# Side-chain replacements in a minibinder against a bacterial MaoC-like domain-containing protein

Target: MICFEDIVIGECMTSSAIVVDRDELVDFAERWDPLPIHVNGEVAASRGGPTAPGVFILALKQRLIHELPEHAVIASFGYDEVRFHHPLRPGDEVRLRFEYVDTRRSSSKPDRGIVTVRLSLVRNEDEVVMSHLDTILVRRRFPLG

Starting binder, the first reference: DELLPRLSLDEANELRREIRARLEQAKSADEAAAIFEALVARVKGGTASVEVEDLGDGRVSVRFRARFPLTARGKPIELTFPNLTFPADAASQ

In silico complex, binder last:
């Protein structure tokens, strides 16, 4: 389990790849975000097939985060700066990139630190589809040391 | 027949700390690469990638990547370390 002292800004962990499944994408869109661009039909076909809803892309990120080592998380403050940079389509190969971008000690509580991570879903080899920041409280291994 | 094979998540974390500590003491790109490759090779199935980029001002930037099969969900993981900068040494490579 990763504690605060284990975290170094600029270190990155990358998951294995999964291939975006068309039926999974379309079934999700039909239930949760059934815009014509996200479901099977003439609009999507005219654009080269359906594209993933933004919330589906976030769900893929959440699925892949479980391949990475766990952190000693006390709390998460939520997501910031959610951006969708490229469309995601069935057949695309995606990996999760998890990067530490900031750390600071808690000023009020010696047992923890505050960590900001950048989560990026990357398609194929290096094309960022989605990025967001996550700010988490991480327990220190040695709160007095 | 397969033993639980590669790195536990705790072992991966300990290796990350050792790699970081040893790379911070390296004085050249060649020394850093040798240290990194040796540390990654301690782990069965670990593979090291060391990429050197010429910065164009007499320095090089070195990127260190290590790939390990991890047991969390039976899937590999890639670790990337912060780039280090060294003089562009004519004797290196």
């Amino acid at each position: 389990m990763i504690c605060f002292e284990d975290i170094v800004i600029g270190e990155c962990m990358t998951s294995s790849a999964i291939v975006v499944d068309r039926d999974e994408l379309v079934d999700f869109a039909e239930r949760w975000d059934p815009l014509p661009i996200h479901v099977n039909g003439e609009v999507a076909a005219s654009r080269g097939g359906p594209t993933a809803p933004g919330v589906f892309i976030l769900a893929l990120k959440q699925r892949l985060i479980h391949e990475l080592p766990e952190h000693a998380v006390i709390a998460s403050f939520g997501y910031d700066e959610v951006r969708f940079h490229h469309p995601l389509r069935p057949g695309d190969e995606v990996r999760l990139r998890f990067e530490y971008v900031d750390t600071r000690r808690s000023s009020s509580k010696p047992d923890r630190g505050i960590v900001t991570v950048r989560l990026s879903l990357v398609r194929n080899e290096d094309e960022v589809v989605m990025s967001h920041l996550d700010t988490i409280l991480v327990r220190r291994r040695f709160p007095l040391g | 027949d397969e033993l639980l094979p590669r790195l536990s998540l705790d072992e991966a974390n300990e290796l990350r700390r050792e790699i970081r500590a040893r790379l911070e003491q390296a004085k050249s790109a060649d020394e850093a690469a040798a240290i990194f490759e040796a540390l990654v090779a301690r782990v069965k199935g670990g593979t090291a990638s060391v990429e050197v980029e010429d910065l164009g001002d007499g320095r090089v930037s070195v990127r260190f990547r290590a790939r390990f099969p991890l047991t969390a969900r039976g899937k590999p993981i890639e670790l990337t370390f912060p780039n280090l900068t060294f003089p562009a040494d004519a004797a290196s490579q």

The site combines a target strand (G10 to S15), the acidic residues D6 and E11, and a patch running from H66 to P69. The 93-residue binder pairs its strand 3 with that strand through backbone hydrogen bonds and lays helix 1 alongside. All structures and effects described here are computed, and none rests on a binding measurement. Replacements are always in the binder.

## 1. R16Y, E78G, P82Q

Together, R16Y, E78G and P82Q make the binder much worse in predicted binding. In the reference, helix residue R16 forms a salt bridge with target E11 and a hydrogen bond to the target D6 backbone, E78 pairs with target T14, and P82 rests on target G10 and E11. The mutant has no reliable pose. Tyrosine lacks the charge and glycine may loosen the strand, but the effects cannot be separated.

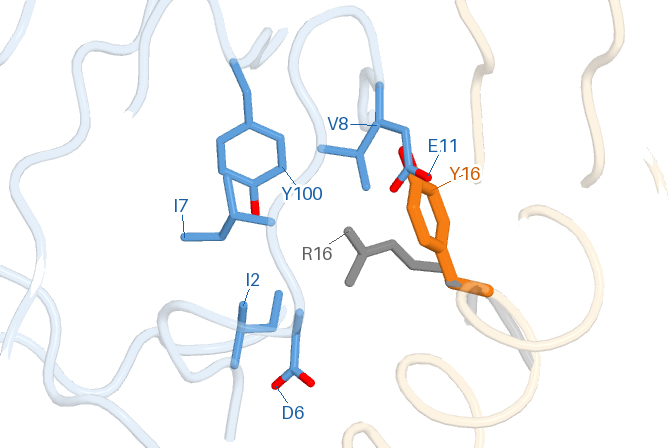
R16Y, overlaid on the reference pose near target D6 and E11, with the old side chain gray, the new one orange and target residues blue. These views use one predicted model apiece and draw its polar contacts as dashes; only those that persist from model to model count as bonds in the text.

## 2. T80V, P82Y

The T80V/P82Y mutant looks like a large step backward in predicted binding, and its placement is uncertain. Reference T80 pairs with target C12 through the backbone, which valine could also do. Exchanging the compact proline beside target G10 and E11 for a bulky ring is therefore a plausible cause, though unproven.

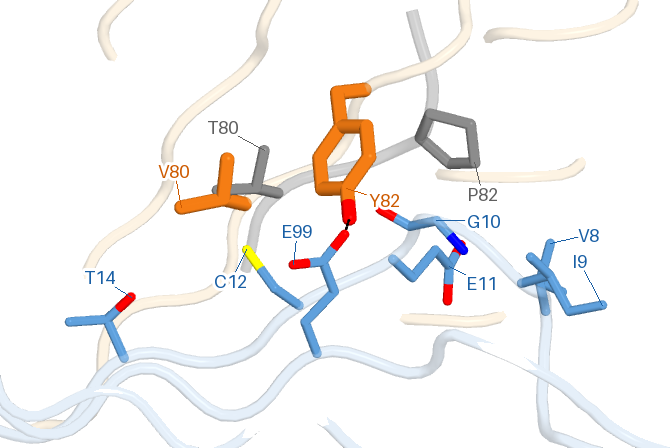
P82Y and T80V with target G10, E11 and C12.

## 3. R17G, R73H, F81I

The R17G/R73H/F81I change hurts predicted binding. Reference R17, in helix 1, bridges to target D6 while lying near the like-charged target R141. Loop residue R73 touches target H66, and strand residue F81 touches target E11. No dependable pose remains to show which matters, although glycine generally weakens a helix.

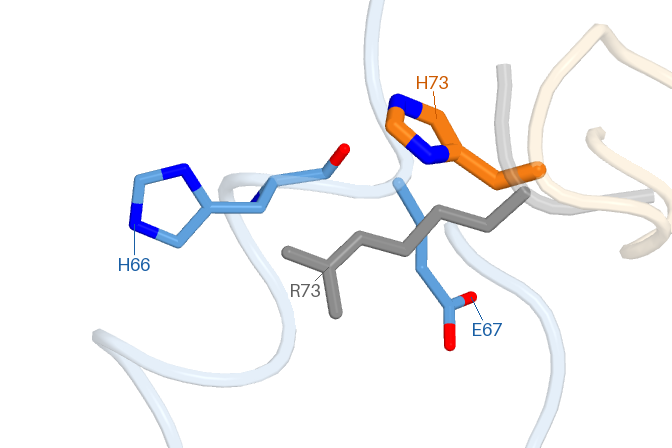
R73H with target H66 and E67.

## 4. R20K, R73P, E78Q

R20K, R73P and E78Q make the binder bind far less well in the model, with no trustworthy pose. In the reference, helix residue R20 lies on target V8 and bridges to E11. Lysine keeps the charge but has less reach and fewer hydrogen-bond donors. Proline may also reshape the loop beside target H66, while glutamine should still permit backbone pairing with target T14.

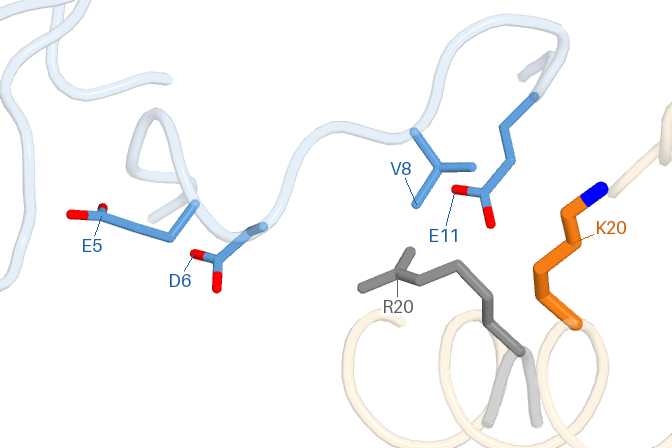
R20K with target D6, V8 and E11.

## 5. R17S, P76E, I77T

The R17S/P76E/I77T mutant appears to be a major setback for computed binding and cannot be placed with confidence. Reference I77 sits against target M13, L68 and P69, a hydrophobic patch that probably suits threonine poorly. The mutant also gives up the R17 salt bridge to target D6 and the proline lying against target S16.

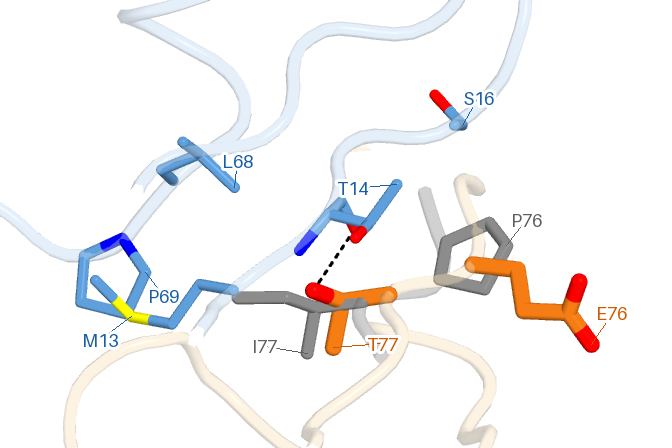
I77T and P76E with target M13, S16, L68 and P69.

## 6. N13K, R17A, R20Y

The N13K/R17A/R20Y change sharply reduces predicted binding and leaves the pose unresolved. All three positions are on helix 1, where N13 hydrogen-bonds to target D6, and R17 and R20 bridge to target D6 and E11. The new lysine apparently cannot make up for the side chains removed from this acidic surface.

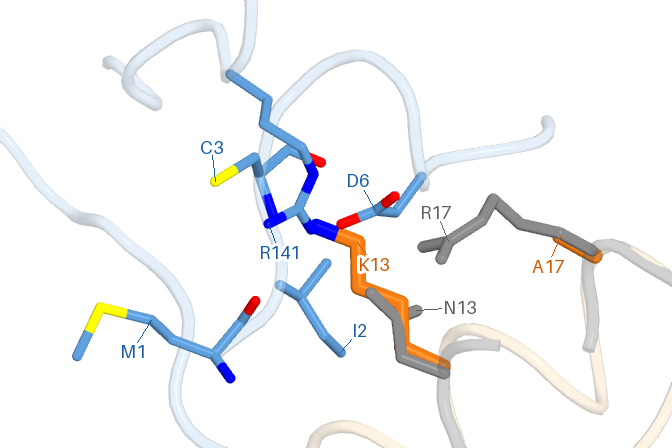
N13K and R17A, overlaid on the reference pose near target D6 and R141.

## 7. L9I, D10E, E78A

With L9I, D10E and E78A, the binder is expected to bind much more weakly. In the reference, helix residues L9 and D10 contact target P69 and the M1 backbone, respectively, and E78 pairs with target T14. The mutant gives no reliable pose. Altered helix packing or alanine's weaker preference for strands could be responsible.

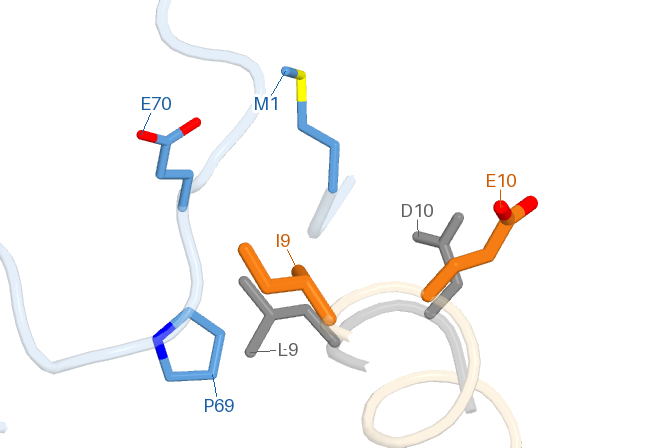
L9I and D10E with target M1 and P69.

## 8. N13L, K75R, I77V

The N13L/K75R/I77V mutant looks about level with the reference in predicted binding and is not retained. L13 lies against target D6 instead of hydrogen-bonding to it. V77 keeps target L68 but loses M13 and P69. R75 preserves the salt bridge to target E67 and adds a hydrogen bond to the A17 backbone, while binder P76 trades packing on target S16 for a backbone hydrogen bond. Gains and losses may cancel.

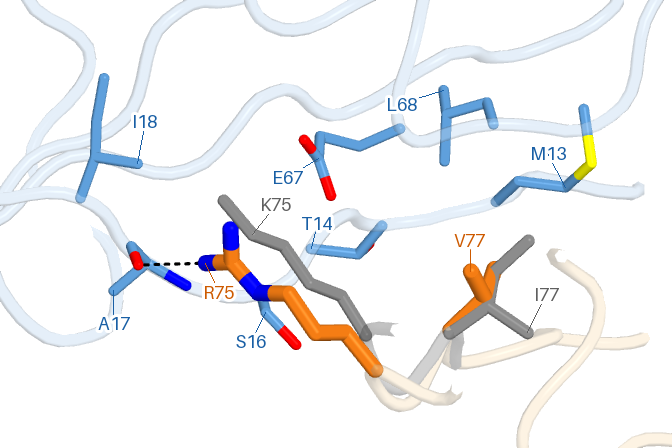
I77V and K75R with target M13, A17, E67 and L68.

## 9. R17L, D89S

The R17L/D89S change helps predicted binding, and this mutant becomes the reference. L17 packs against target D6, giving up the salt bridge but also removing a positive charge near target R141. Relief of that repulsion, with helix-favoring bulk retained, may explain the gain. Loop position 89 has no persistent target contact before or after, but its contribution is not isolated.

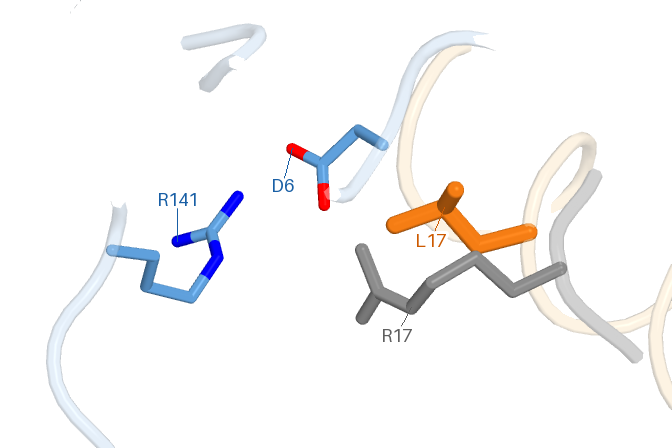
R17L with target D6 and R141.

## 10. R20E, E78N, F81L

R20E, E78N and F81L make predicted binding far worse, leaving no credible pose. Reference R20 now hydrogen-bonds to the target D6 backbone as well as contacting V8 and bridging to E11, so glutamate would probably be repelled there. Asparagine may also weaken the strand opposite target T14. F81 only grazes target E11.

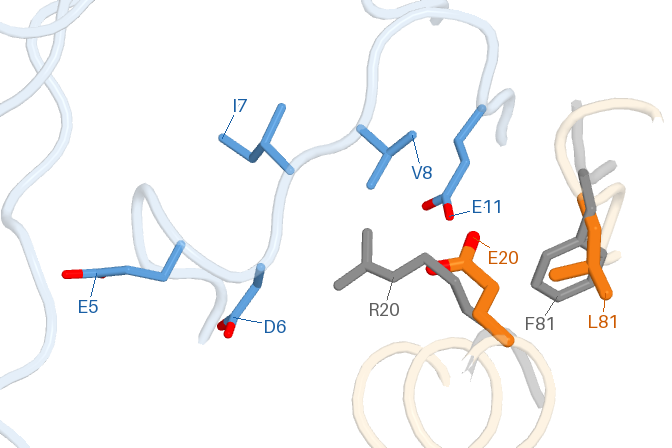
R20E and F81L, overlaid on the reference pose near target D6, V8 and E11.

## 11. E14R, S61A, P76T

The E14R/S61A/P76T mutant looks like a large improvement in predicted binding and becomes the reference. The contacts do not explain the gain. Positions 14 (helix 1) and 61 (strand 2) make no lasting target contact, T76 keeps the backbone bond that P76 made to target S16, and binder L79 loses its packing on target M13. Threonine may stabilize the strand, or the more positive net charge may suit the acidic site.

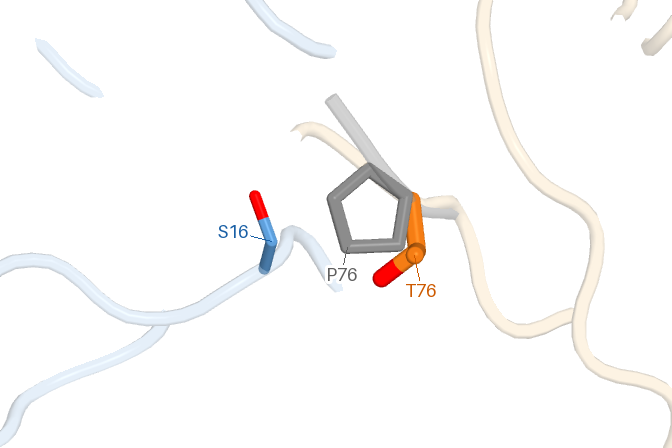
P76T with target S16.

## 12. A72R, A90S, A91L

The A72R/A90S/A91L change is roughly neutral for predicted binding and is not kept. R72 only brushes target E67, and loop positions 90 and 91 stay out of steady contact. Binder T76 gains a further hydrogen bond to target S16 and L79 regains target M13, without evident benefit.

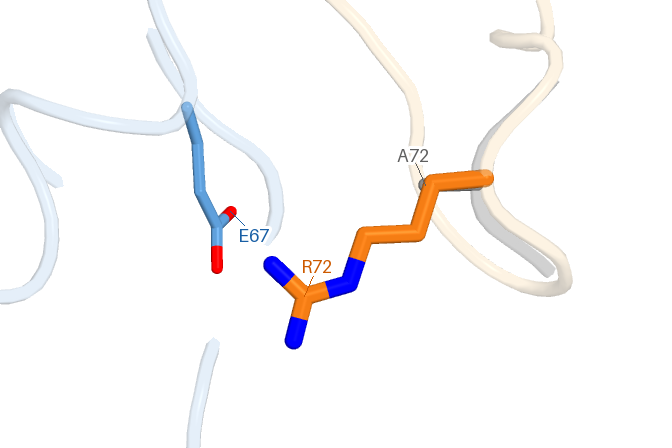
A72R with target E67.

## 13. R16F, I77A

R16F and I77A make the binder much poorer in modelled binding, with no dependable pose. Phenylalanine cannot reproduce the polar bonds from R16 to target D6 and E11, and alanine is probably too short to cover target L68 and P69. Either loss could suffice.

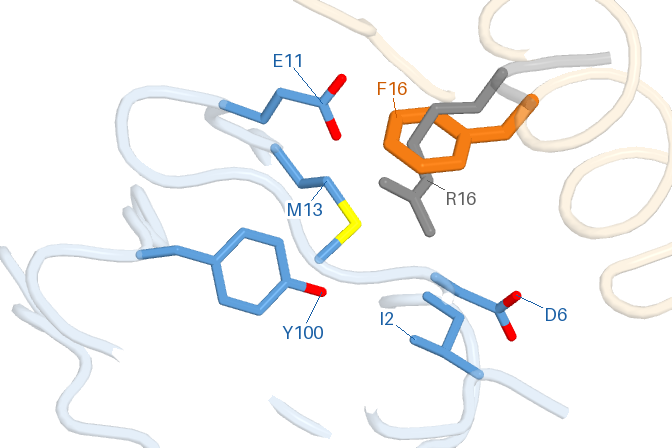
R16F with target D6, E11 and Y100.

## 14. R6G, G46A, A72R

The R6G/G46A/A72R mutant looks like a draw in predicted binding, so the reference stands. Loop positions 6 and 46 have no steady target contact, and R72 again just reaches target E67. The extra contacts of binder T76 and L79 seen in mutant 12 recur.

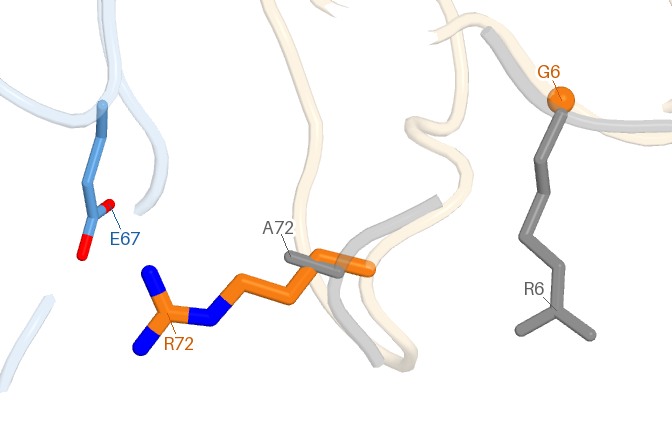
A72R and R6G, shown with target E67.

## 15. R16Y, L17Y, R20T

The R16Y/L17Y/R20T change severely hurts predicted binding, and the pose becomes uncertain. It removes both arginines that bridge to target E11 and hydrogen-bond to the D6 backbone, and enlarges the residue packed against D6. Loss of charge complementarity is a likely explanation.

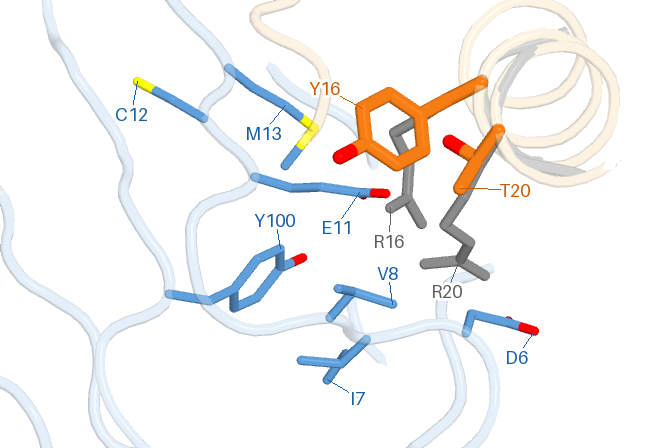
R16Y and R20T, overlaid on the reference pose near target D6, V8 and E11.

## 16. N13Q, L17I, L70P

N13Q, L17I and L70P leave the binder far worse in predicted binding and without a reliable pose. Reference N13 now fits against target I2 and P69, L17 against target D6, and loop residue L70 lightly against target E67. The helix replacements may disturb a close fit, or proline may distort the loop.

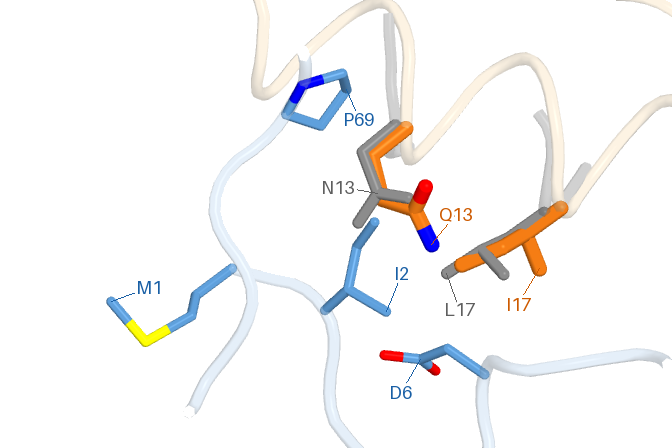
N13Q and L17I with target I2, D6 and P69.

## 17. D1G, R6G

The D1G/R6G mutant looks essentially unchanged in predicted binding and is not adopted. Neither N-terminal position holds a target contact before or after. Binder F81 gains packing on target E11, to no apparent advantage.

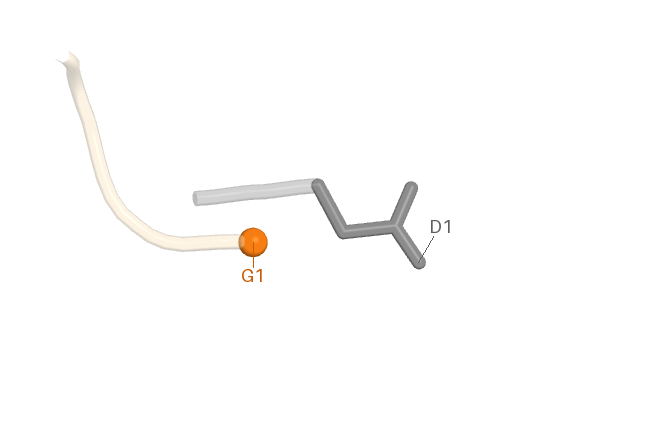
D1G, with no target residue close enough to be drawn.

## 18. L9I, L79K

The L9I/L79K change greatly weakens predicted binding, and no convincing pose emerges. Reference L9 packs on target E67, L68 and P69, while strand residue L79 skims target C12 and M13. Isoleucine's branching may fit poorly, or lysine may bring charge into a nonpolar spot. Both L9I mutants fare badly, but each carries other replacements.

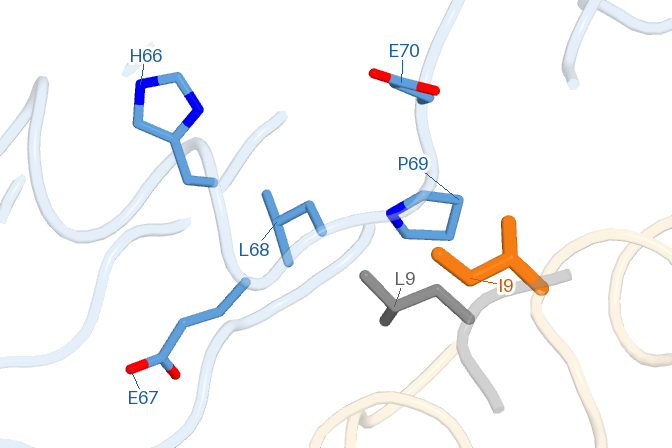
L9I with target E67, L68 and P69.

## 19. L17N, E78W, L79F

L17N, E78W and L79F make predicted binding worse, so the reference stands. N17 still touches target D6, W78 keeps the backbone pairing with target T14 and packs on it, and F79 packs on target M13. Binder T76 and F81 add contacts with target S16 and E11, and binder R67 is no longer close to the like-charged target R95. However, R16 loses its hydrogen bond to the target D6 backbone, which may outweigh these gains.

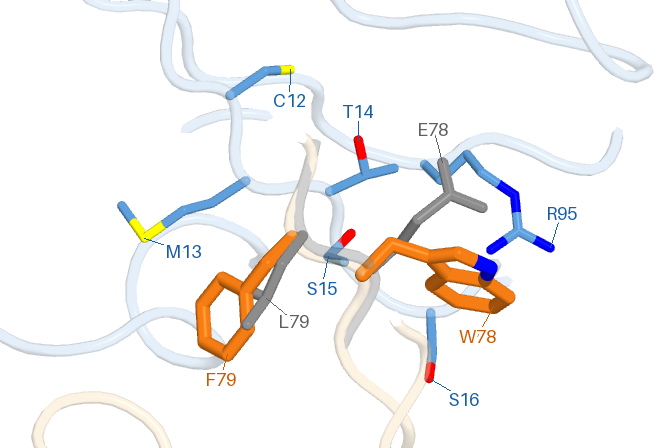
E78W and L79F with target M13 and T14.

## Final design and what the predictions favor

The best design is mutant 11, which carries E14R, R17L, S61A, P76T and D89S. It has a confidently modelled interface and far better predicted binding than the starting binder.

Final binder: DELLPRLSLDEANRLRLEIRARLEQAKSADEAAAIFEALVARVKGGTASVEVEDLGDGRVAVRFRARFPLTARGKTIELTFPNLTFPASAASQ

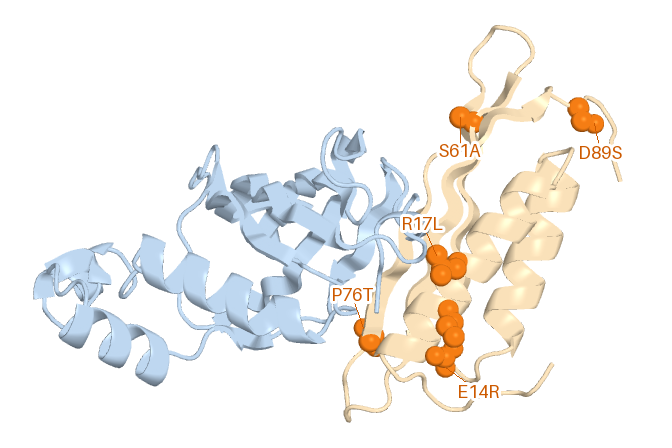
The final complex, with the target pale blue, the binder pale orange and side chains that differ from the start as orange spheres.

The predictions favor a strand in which binder T76, E78 and T80 pair through the backbone with target S16, T14 and C12, followed by a compact P82 against target G10 and E11. On helix 1, they favor arginines at 16 and 20 to engage target E11 and the D6 backbone, and an uncharged leucine at 17 against D6. Binder L9 and I77 supply hydrophobic cover for target L68 and P69, N13 fits against target I2 and P69, and a positive side chain at 75 meets target E67.

The models argue against replacing R16 or R20, putting alanine or a polar residue at 77, or enlarging residue 82. Extra contacts alone do not reliably improve predicted binding. Because every mutant combines replacements, these single-position preferences remain inferences.